Scientist: The target is a sulfurtransferase from Gammaproteobacteria: MPGSDVTPDLDDEGFLRSTKDWDQAVAKYLSDQASIVLTEAHWEIIYLVREYQNQHGVFPPNRVLIKLIGEKLGREKASSIFLMRLFTGTPRRYLAMIAGLPKPTNCD

The starting design is an 88-residue minibinder: QQLNREEIEEAIGQLGDGLDEVRDAIETGSASKATLRSYALFLRAFIRYALRIVARSKDPRRDEFLRQLRRLRRRIERYLRIAARMEN

Backbone model:
Amino acid sequence: MPGSDVTPDLDDEGFLRSTKDWDQAVAKYLSDQASIVLTEAHWEIIYLVREYQNQHGVFPPNRVLIKLIGEKLGREKASSIFLMRLFTGTPRRYLAMIAGLPKPTNCD
Amino acid sequence: QQLNREEIEEAIGQLGDGLDEVRDAIETGSASKATLRSYALFLRAFIRYALRIVARSKDPRRDEFLRQLRRLRRRIERYLRIAARMEN
């Protein structure tokens, strides 16, 4: 069943309209649109932010995201440089998009 | 490629955070010369890319963004010089 849907329902900015429609096939589709090849490191962070959004109702601000990554995934991954290597120069934007979450606000 | 205002602001913020990470590693002595050089070269490449993208922007704050990116470029060039003088 995953990957049987050809085109996800996206808004004008490329964000998934309903997070309930998200699965790994949708994530891969969205990452391909951003020219990002998903690795285990990407998946770890994707599921981390999906869990955070589910618990708090918001996407984590950048400093919170970095701290959360350090606490859950290890200090070597808890840096802006690491995020930029995985998700390019706007990592909160691309991470939220690929994770099927609403567009993050520019807070903090 | 083009970036809207929000994307430019996010990129500048992320680069600033990355530069702060390099500064902190220099000040605390927590990273080798090779590691600091690798980080700084990566950030410099991204700053140069961002400068090219923002130079083509039609946003009214284009010149302000360019000034911010040039300040970040001066910072990273300084960190590269510091790293070059470090002991391994």

Where do they meet?

Colleague: Binder helix 1 runs past the target's Lys103, Thr90 to Arg93, Asn62 and Ser80. Helix 2 lies against the target's Ile81, Met84 and Arg85. All structures and outcomes here are computed, not measured.

Scientist: In helix 1, Gln14 hydrogen-bonds to target Asn62 and Ser80 and rests on Met84 and Pro91, while Gly18 and Val22 graze target Ile81. Is Gln14Thr/Gly18Asn/Val22Trp an improvement or a regression?

Colleague: A large predicted regression, with no reliable placement on the target. Lost reach at 14 or added bulk at 18 and 22 could be responsible.

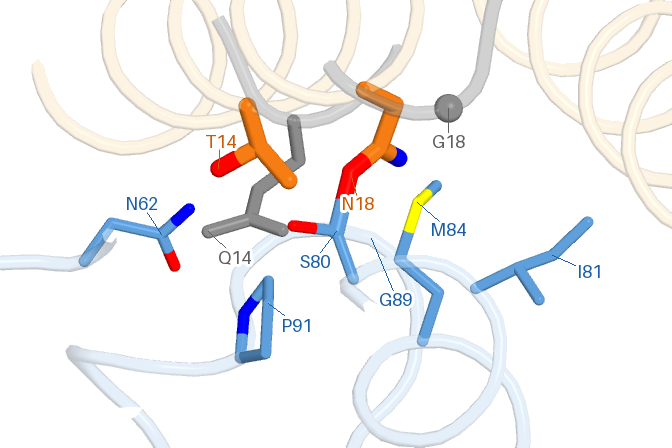
Gln14Thr and Gly18Asn, with old side chains gray and new ones orange, near target Asn62, Ser80 and Met84 in blue. Only one of the repeated predictions is pictured each time, with dashes for its possible hydrogen bonds; the text goes by what most predictions agree on, which may be fewer bonds.

Scientist: Could Val22Glu alone, beside target Ile81, give a tighter hold?

Colleague: Yes, a much tighter predicted hold, and this becomes the working design. Glu22 only brushes target Ser79 and Ile81, so the benefit may be indirect: binder Tyr39 and Glu21 gain hydrogen bonds to target Ser79 and Ser80, respectively, although Gln14 loses its bonds to Ser80.

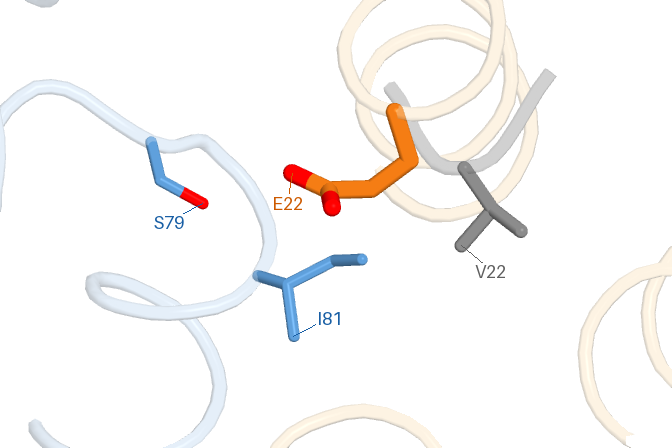
Val22Glu beside target Ser79 and Ile81.

Scientist: Asn4, in a binder loop, has no lasting target contact. Which way does Asn4Pro shift affinity?

Colleague: Sharply downward, in the prediction. Proline makes no lasting contact either, but binder Tyr39 leaves target Ser79 and Phe42 leaves target Ile81. How it causes these distant changes is unclear.

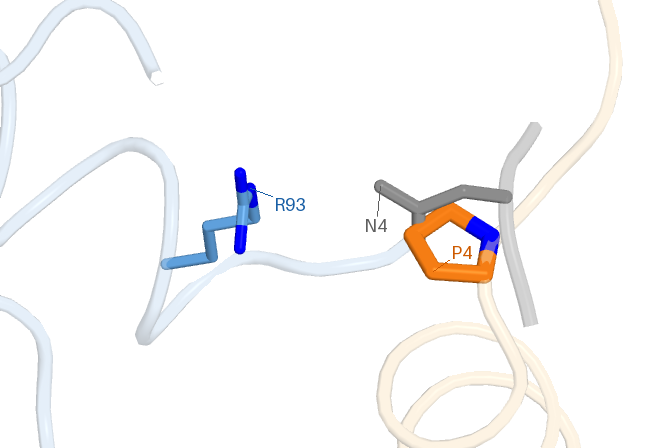
Asn4Pro with target Arg93.

Scientist: Glu7 forms a salt bridge with target Arg93, while Phe42 and Phe46 cover the target's Met84 patch. Is Glu7Tyr/Phe42Met/Phe46Thr an upgrade or a downgrade?

Colleague: A large predicted downgrade, without a dependable pose. Losing the bridge and both phenylalanines together may remove too much support.

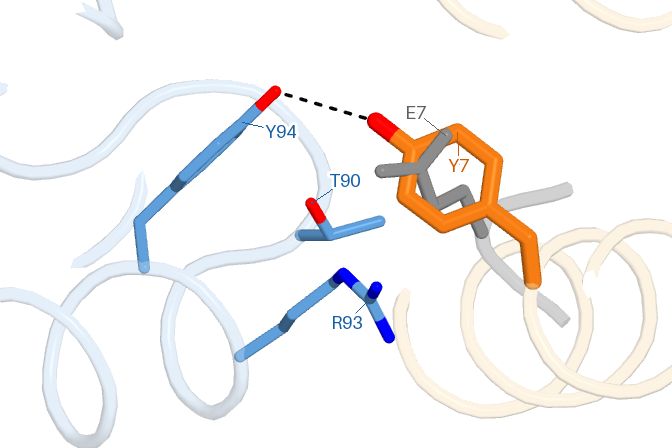
Glu7Tyr near target Thr90, Arg93 and Tyr94.

Scientist: Leu3 has no stable target contact, while Glu6 and Glu7 pair with target Lys103 and Arg93. Does Leu3Trp/Glu6Asp/Glu7Gln improve binding or set it back?

Colleague: It improves predicted binding, and all three edits are kept. Trp3 finds no steady partner, and Gln7 lies against target Thr90 and Arg93 without the salt bridge. Asp6 still pairs with Lys103 but is no longer close to target Glu13. Reduced repulsion may help, though no edit is isolated.

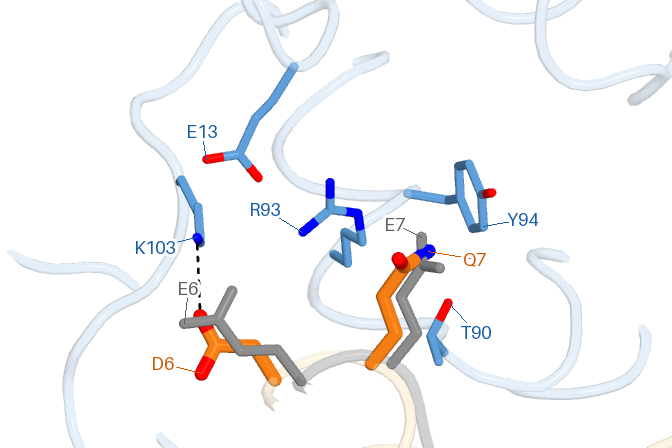
Glu6Asp and Glu7Gln near target Glu13, Arg93 and Lys103.

Scientist: Glu10 hydrogen-bonds to the target backbone at Arg92 and Arg93, Gln14 and Asp17 bond to target Asn62, and Leu43 touches target Ile81. Could Glu10Gln/Gln14Leu/Asp17Ile/Leu43Trp tighten the hold?

Colleague: No, a far looser hold is expected, and the pose is uncertain. Leucine and isoleucine side chains cannot hydrogen-bond, and tryptophan may crowd the interface.

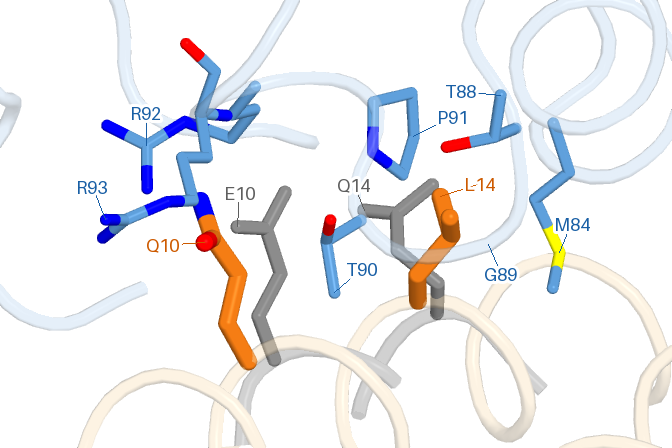
Glu10Gln and Gln14Leu, laid onto the working design's pose, near target Met84, Pro91 and Arg92.

Scientist: Asn4 skims target Glu13 and Arg93, and Asp17 bonds to target Asn62. Tyr39 bonds to target Ser79 and touches Ile81, Phe82 and Arg85, while Phe46 covers target Met84 and Gly89. Where does Asn4Pro/Asp17Asn/Tyr39Asn/Phe46Leu move affinity?

Colleague: Upward, by prediction, so all four join the working design. Asn39 touches target Ile81 and bonds to Arg85, Leu46 keeps its predecessor's partners, and Pro4 and Asn17 make only glancing contact. Binder Asp6 gains a salt bridge to target Arg93, and Gln7 a hydrogen bond to target Thr90. These polar links may explain the gain. Pro4, harmful earlier, is accommodated in this combination.

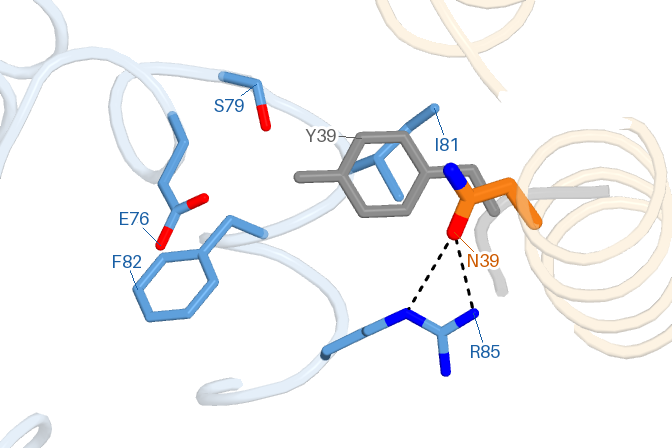
Tyr39Asn among target Ser79, Ile81, Phe82 and Arg85.

Scientist: Gln14 now bonds to target Asn62 and touches Pro91. Is Gln14Met an upgrade or a downgrade?

Colleague: Neither; it is a predicted sideways move, so Gln14 stays. Methionine nestles against target Asn62, Ser80, Met84 and Pro91, perhaps offsetting the lost hydrogen bond.

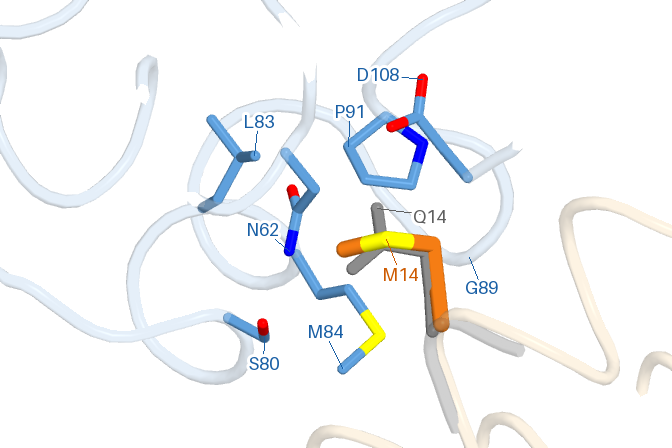
Gln14Met among target Asn62, Ser80, Met84 and Pro91.

Scientist: Glu22 only grazes target Ile81. Is the reversal, Glu22Val, an improvement or a regression?

Colleague: Predicted binding is on par, and Glu22 stays. Valine grazes the same residue. Perhaps glutamate's earlier advantage depended on binder Tyr39, which is now gone.

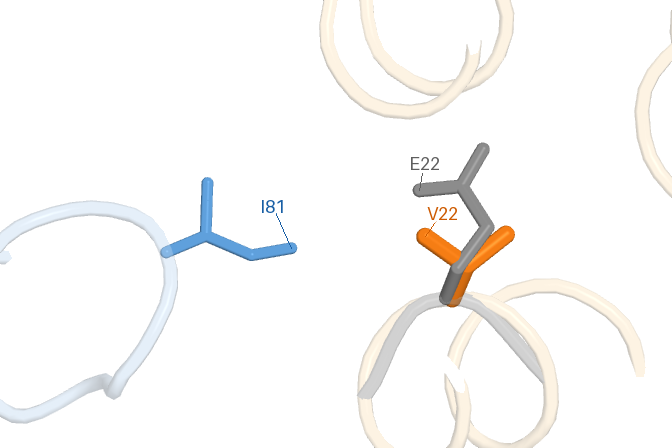
Glu22Val beside target Ile81.

Scientist: Glu21, next to Glu22, bonds to the target backbone at Ser80 and Ile81. Asn39 bonds to target Arg85, and Leu46 meets target Met84 and Gly89. Could Glu21Asn/Glu22Lys/Asn39Leu/Leu46Pro strengthen the hold?

Colleague: No, the modelled hold is far weaker, with no convincing pose. The mutant probably sacrifices hydrogen bonds, and proline may disrupt helix 2.

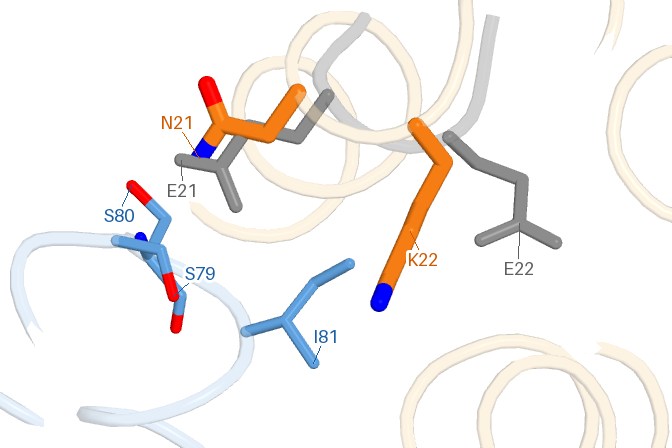
Glu21Asn and Glu22Lys, laid onto the working design's pose, near target Ser79, Ser80 and Ile81.

Scientist: Gln7 bonds to target Thr90, Arg93 and Tyr94, Gln14 to target Asn62, and Glu10 and Glu21 to the target backbone. Which way does Gln7Val/Glu10Gln/Gln14His/Glu21Leu shift affinity?

Colleague: Predicted affinity drops steeply, and the binder cannot be placed reliably. Disturbing hydrogen bonds all along helix 1 is a plausible cause.

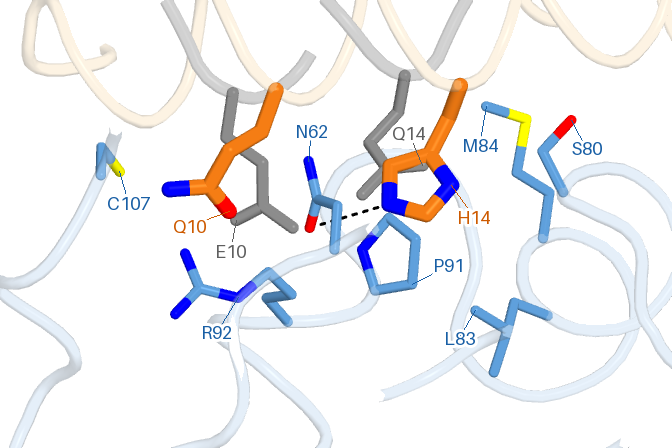
Glu10Gln and Gln14His near target Asn62, Pro91 and Arg92.

Scientist: Asp6 pairs with target Arg93 and Lys103, and Ala11 skims target Gly89 and Thr90. Ser38 bonds to target Arg85, which Phe42 touches along with Met84. Is Asp6Glu/Ala11Ser/Ser38Met/Phe42Val an upgrade or a downgrade?

Colleague: Neither, by prediction, and none is kept. The Arg93 bridge and position 38's hydrogen bonds disappear, and Val42 reaches only Arg85. Binder Leu15 and Leu43 settle against target Met84, possibly compensating.

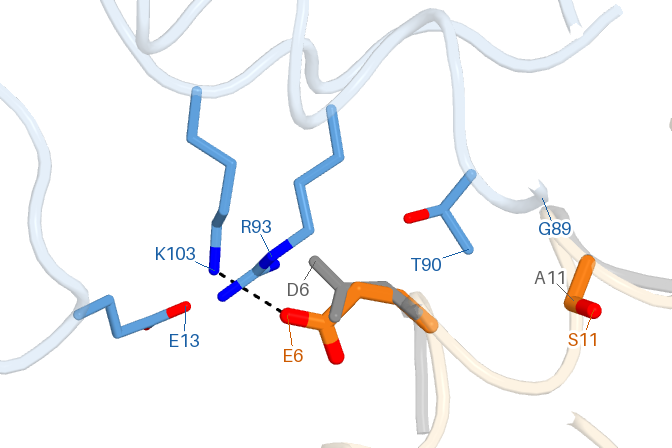
Asp6Glu and Ala11Ser near target Thr90, Arg93 and Lys103.

Scientist: Does Phe42Leu alone, over target Met84 and Arg85, improve binding or worsen it?

Colleague: Computed binding is about the same, so Phe42 remains. Leucine keeps only Arg85, and again binder Leu15 and Leu43 take up Met84, suggesting that neighbours can share this job.

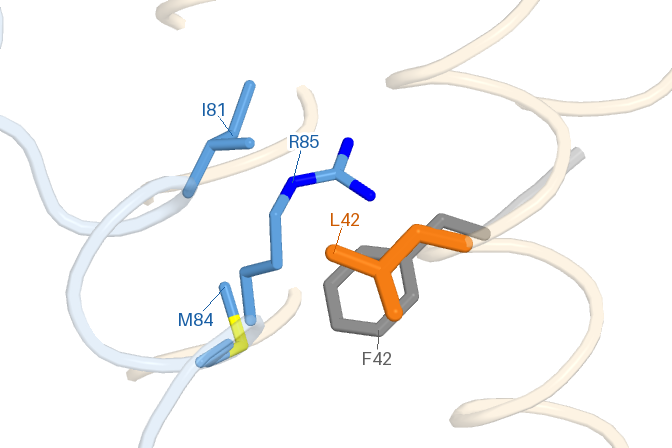
Phe42Leu beside target Ile81, Met84 and Arg85.

Scientist: Ala11 lightly touches target Gly89 and Thr90, Gln14 bonds to target Asn62, and Leu15 brushes target Met84. Could Ala11Val/Gln14Asp/Leu15Lys give a tighter hold?

Colleague: No, a much looser one is predicted. Val11 meets Thr90 and Lys15 bonds to Gly89's backbone, but Asp14 loses Asn62, and binder Gln7 loses its bonds to target Thr90 and Arg93. New charges beside nonpolar Met84 may also be costly.

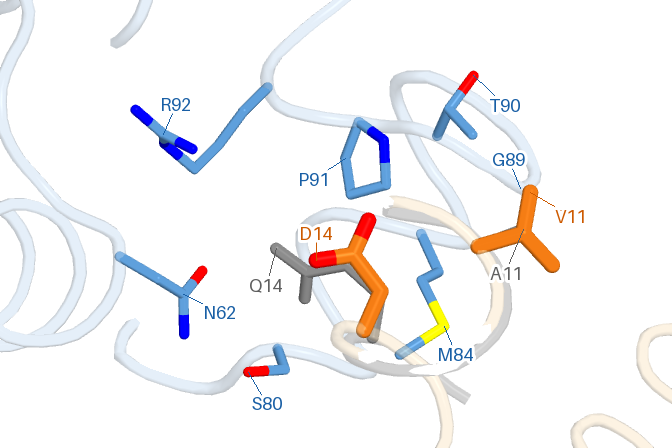
Ala11Val and Gln14Asp near target Asn62, Met84 and Thr90.

Scientist: Glu10 rests on target Thr90 and Arg92 and bonds to the backbone of Arg92 and Arg93. Where does Glu10Leu send affinity?

Colleague: Downward, in the prediction. Leucine scarcely reaches Thr90 and Arg92, and the Asp6 bridge to target Arg93 and Gln14 bond to target Asn62 also go. The likely problem is that its side chain cannot accept hydrogen bonds from backbone NH groups.

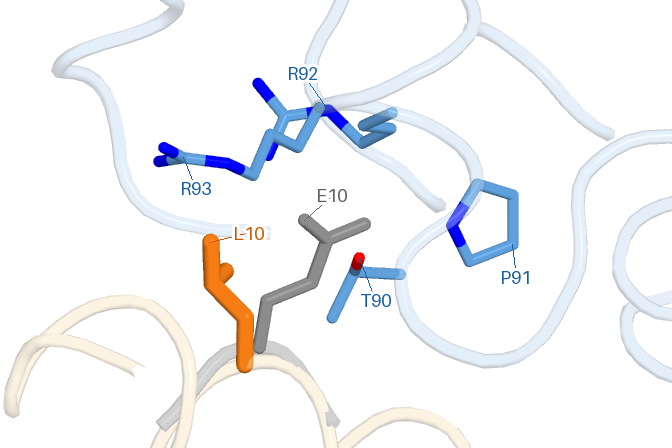
Glu10Leu beside target Thr90, Arg92 and Arg93.

Scientist: Glu21 bonds to target Ser80 and Ile81, Ser38 bonds to target Arg85, and Phe42 and Leu46 cover target Met84. Is Glu21Arg/Ser38Arg/Phe42Asp/Leu46Phe an upgrade or a downgrade?

Colleague: A severe predicted downgrade, with no trustworthy pose. Arg21 cannot replace glutamate as an acceptor, Arg38 may repel Arg85, and Asp42 puts charge beside Met84. Any of these could contribute.

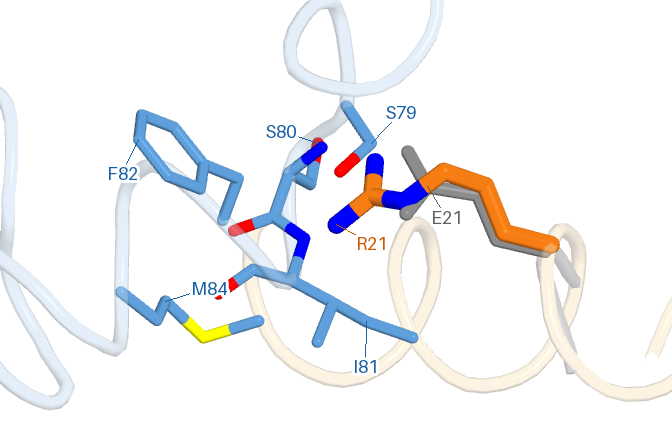
Glu21Arg, laid onto the working design's pose, near target Ser79, Ser80 and Ile81.

Scientist: Which design is best overall?

Colleague: The one carrying Leu3Trp/Asn4Pro/Glu6Asp/Glu7Gln/Asp17Asn/Val22Glu/Tyr39Asn/Phe46Leu. Its interface is confidently modelled, and its predicted binding is far better than the start's. Its sequence is: QQWPRDQIEEAIGQLGNGLDEERDAIETGSASKATLRSNALFLRALIRYALRIVARSKDPRRDEFLRQLRRLRRRIERYLRIAARMEN

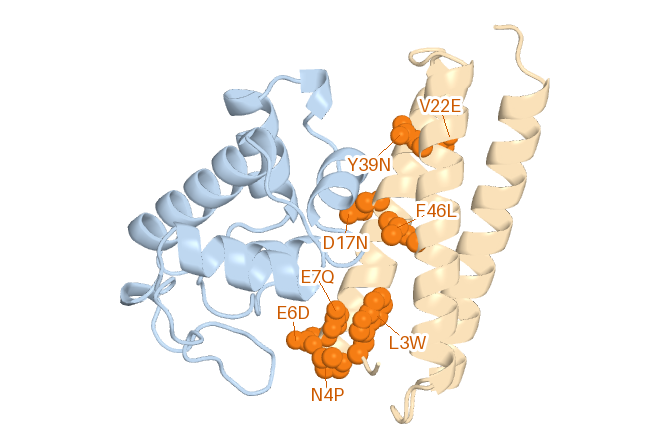
The final complex, with the target pale blue, the binder pale orange and side chains that differ from the start as orange spheres.

Scientist: What does this target want from a binder?

Colleague: Along helix 1, the predictions favor hydrogen-bond acceptors facing the target backbone: Glu10 at Arg92 and Arg93, and Glu21 at Ser80 and Ile81. Of these, only Glu10 is tested alone. They also favor a combination with Asp6 by target Arg93 and Lys103, and Gln7 by target Thr90 and Tyr94. Position 14 suits a long, uncharged side chain, either glutamine or methionine.

On helix 2, the favored design offers small polar Ser38 and Asn39 to target Arg85, and nonpolar residues at 42, 43 and 46 to target Ile81 and Met84, with some latitude at 38 and 42. The predictions argue against leucine at 10 and, less certainly because the edits come in groups, against removing several polar contacts together, placing charges beside target Met84 or putting proline inside helix 2.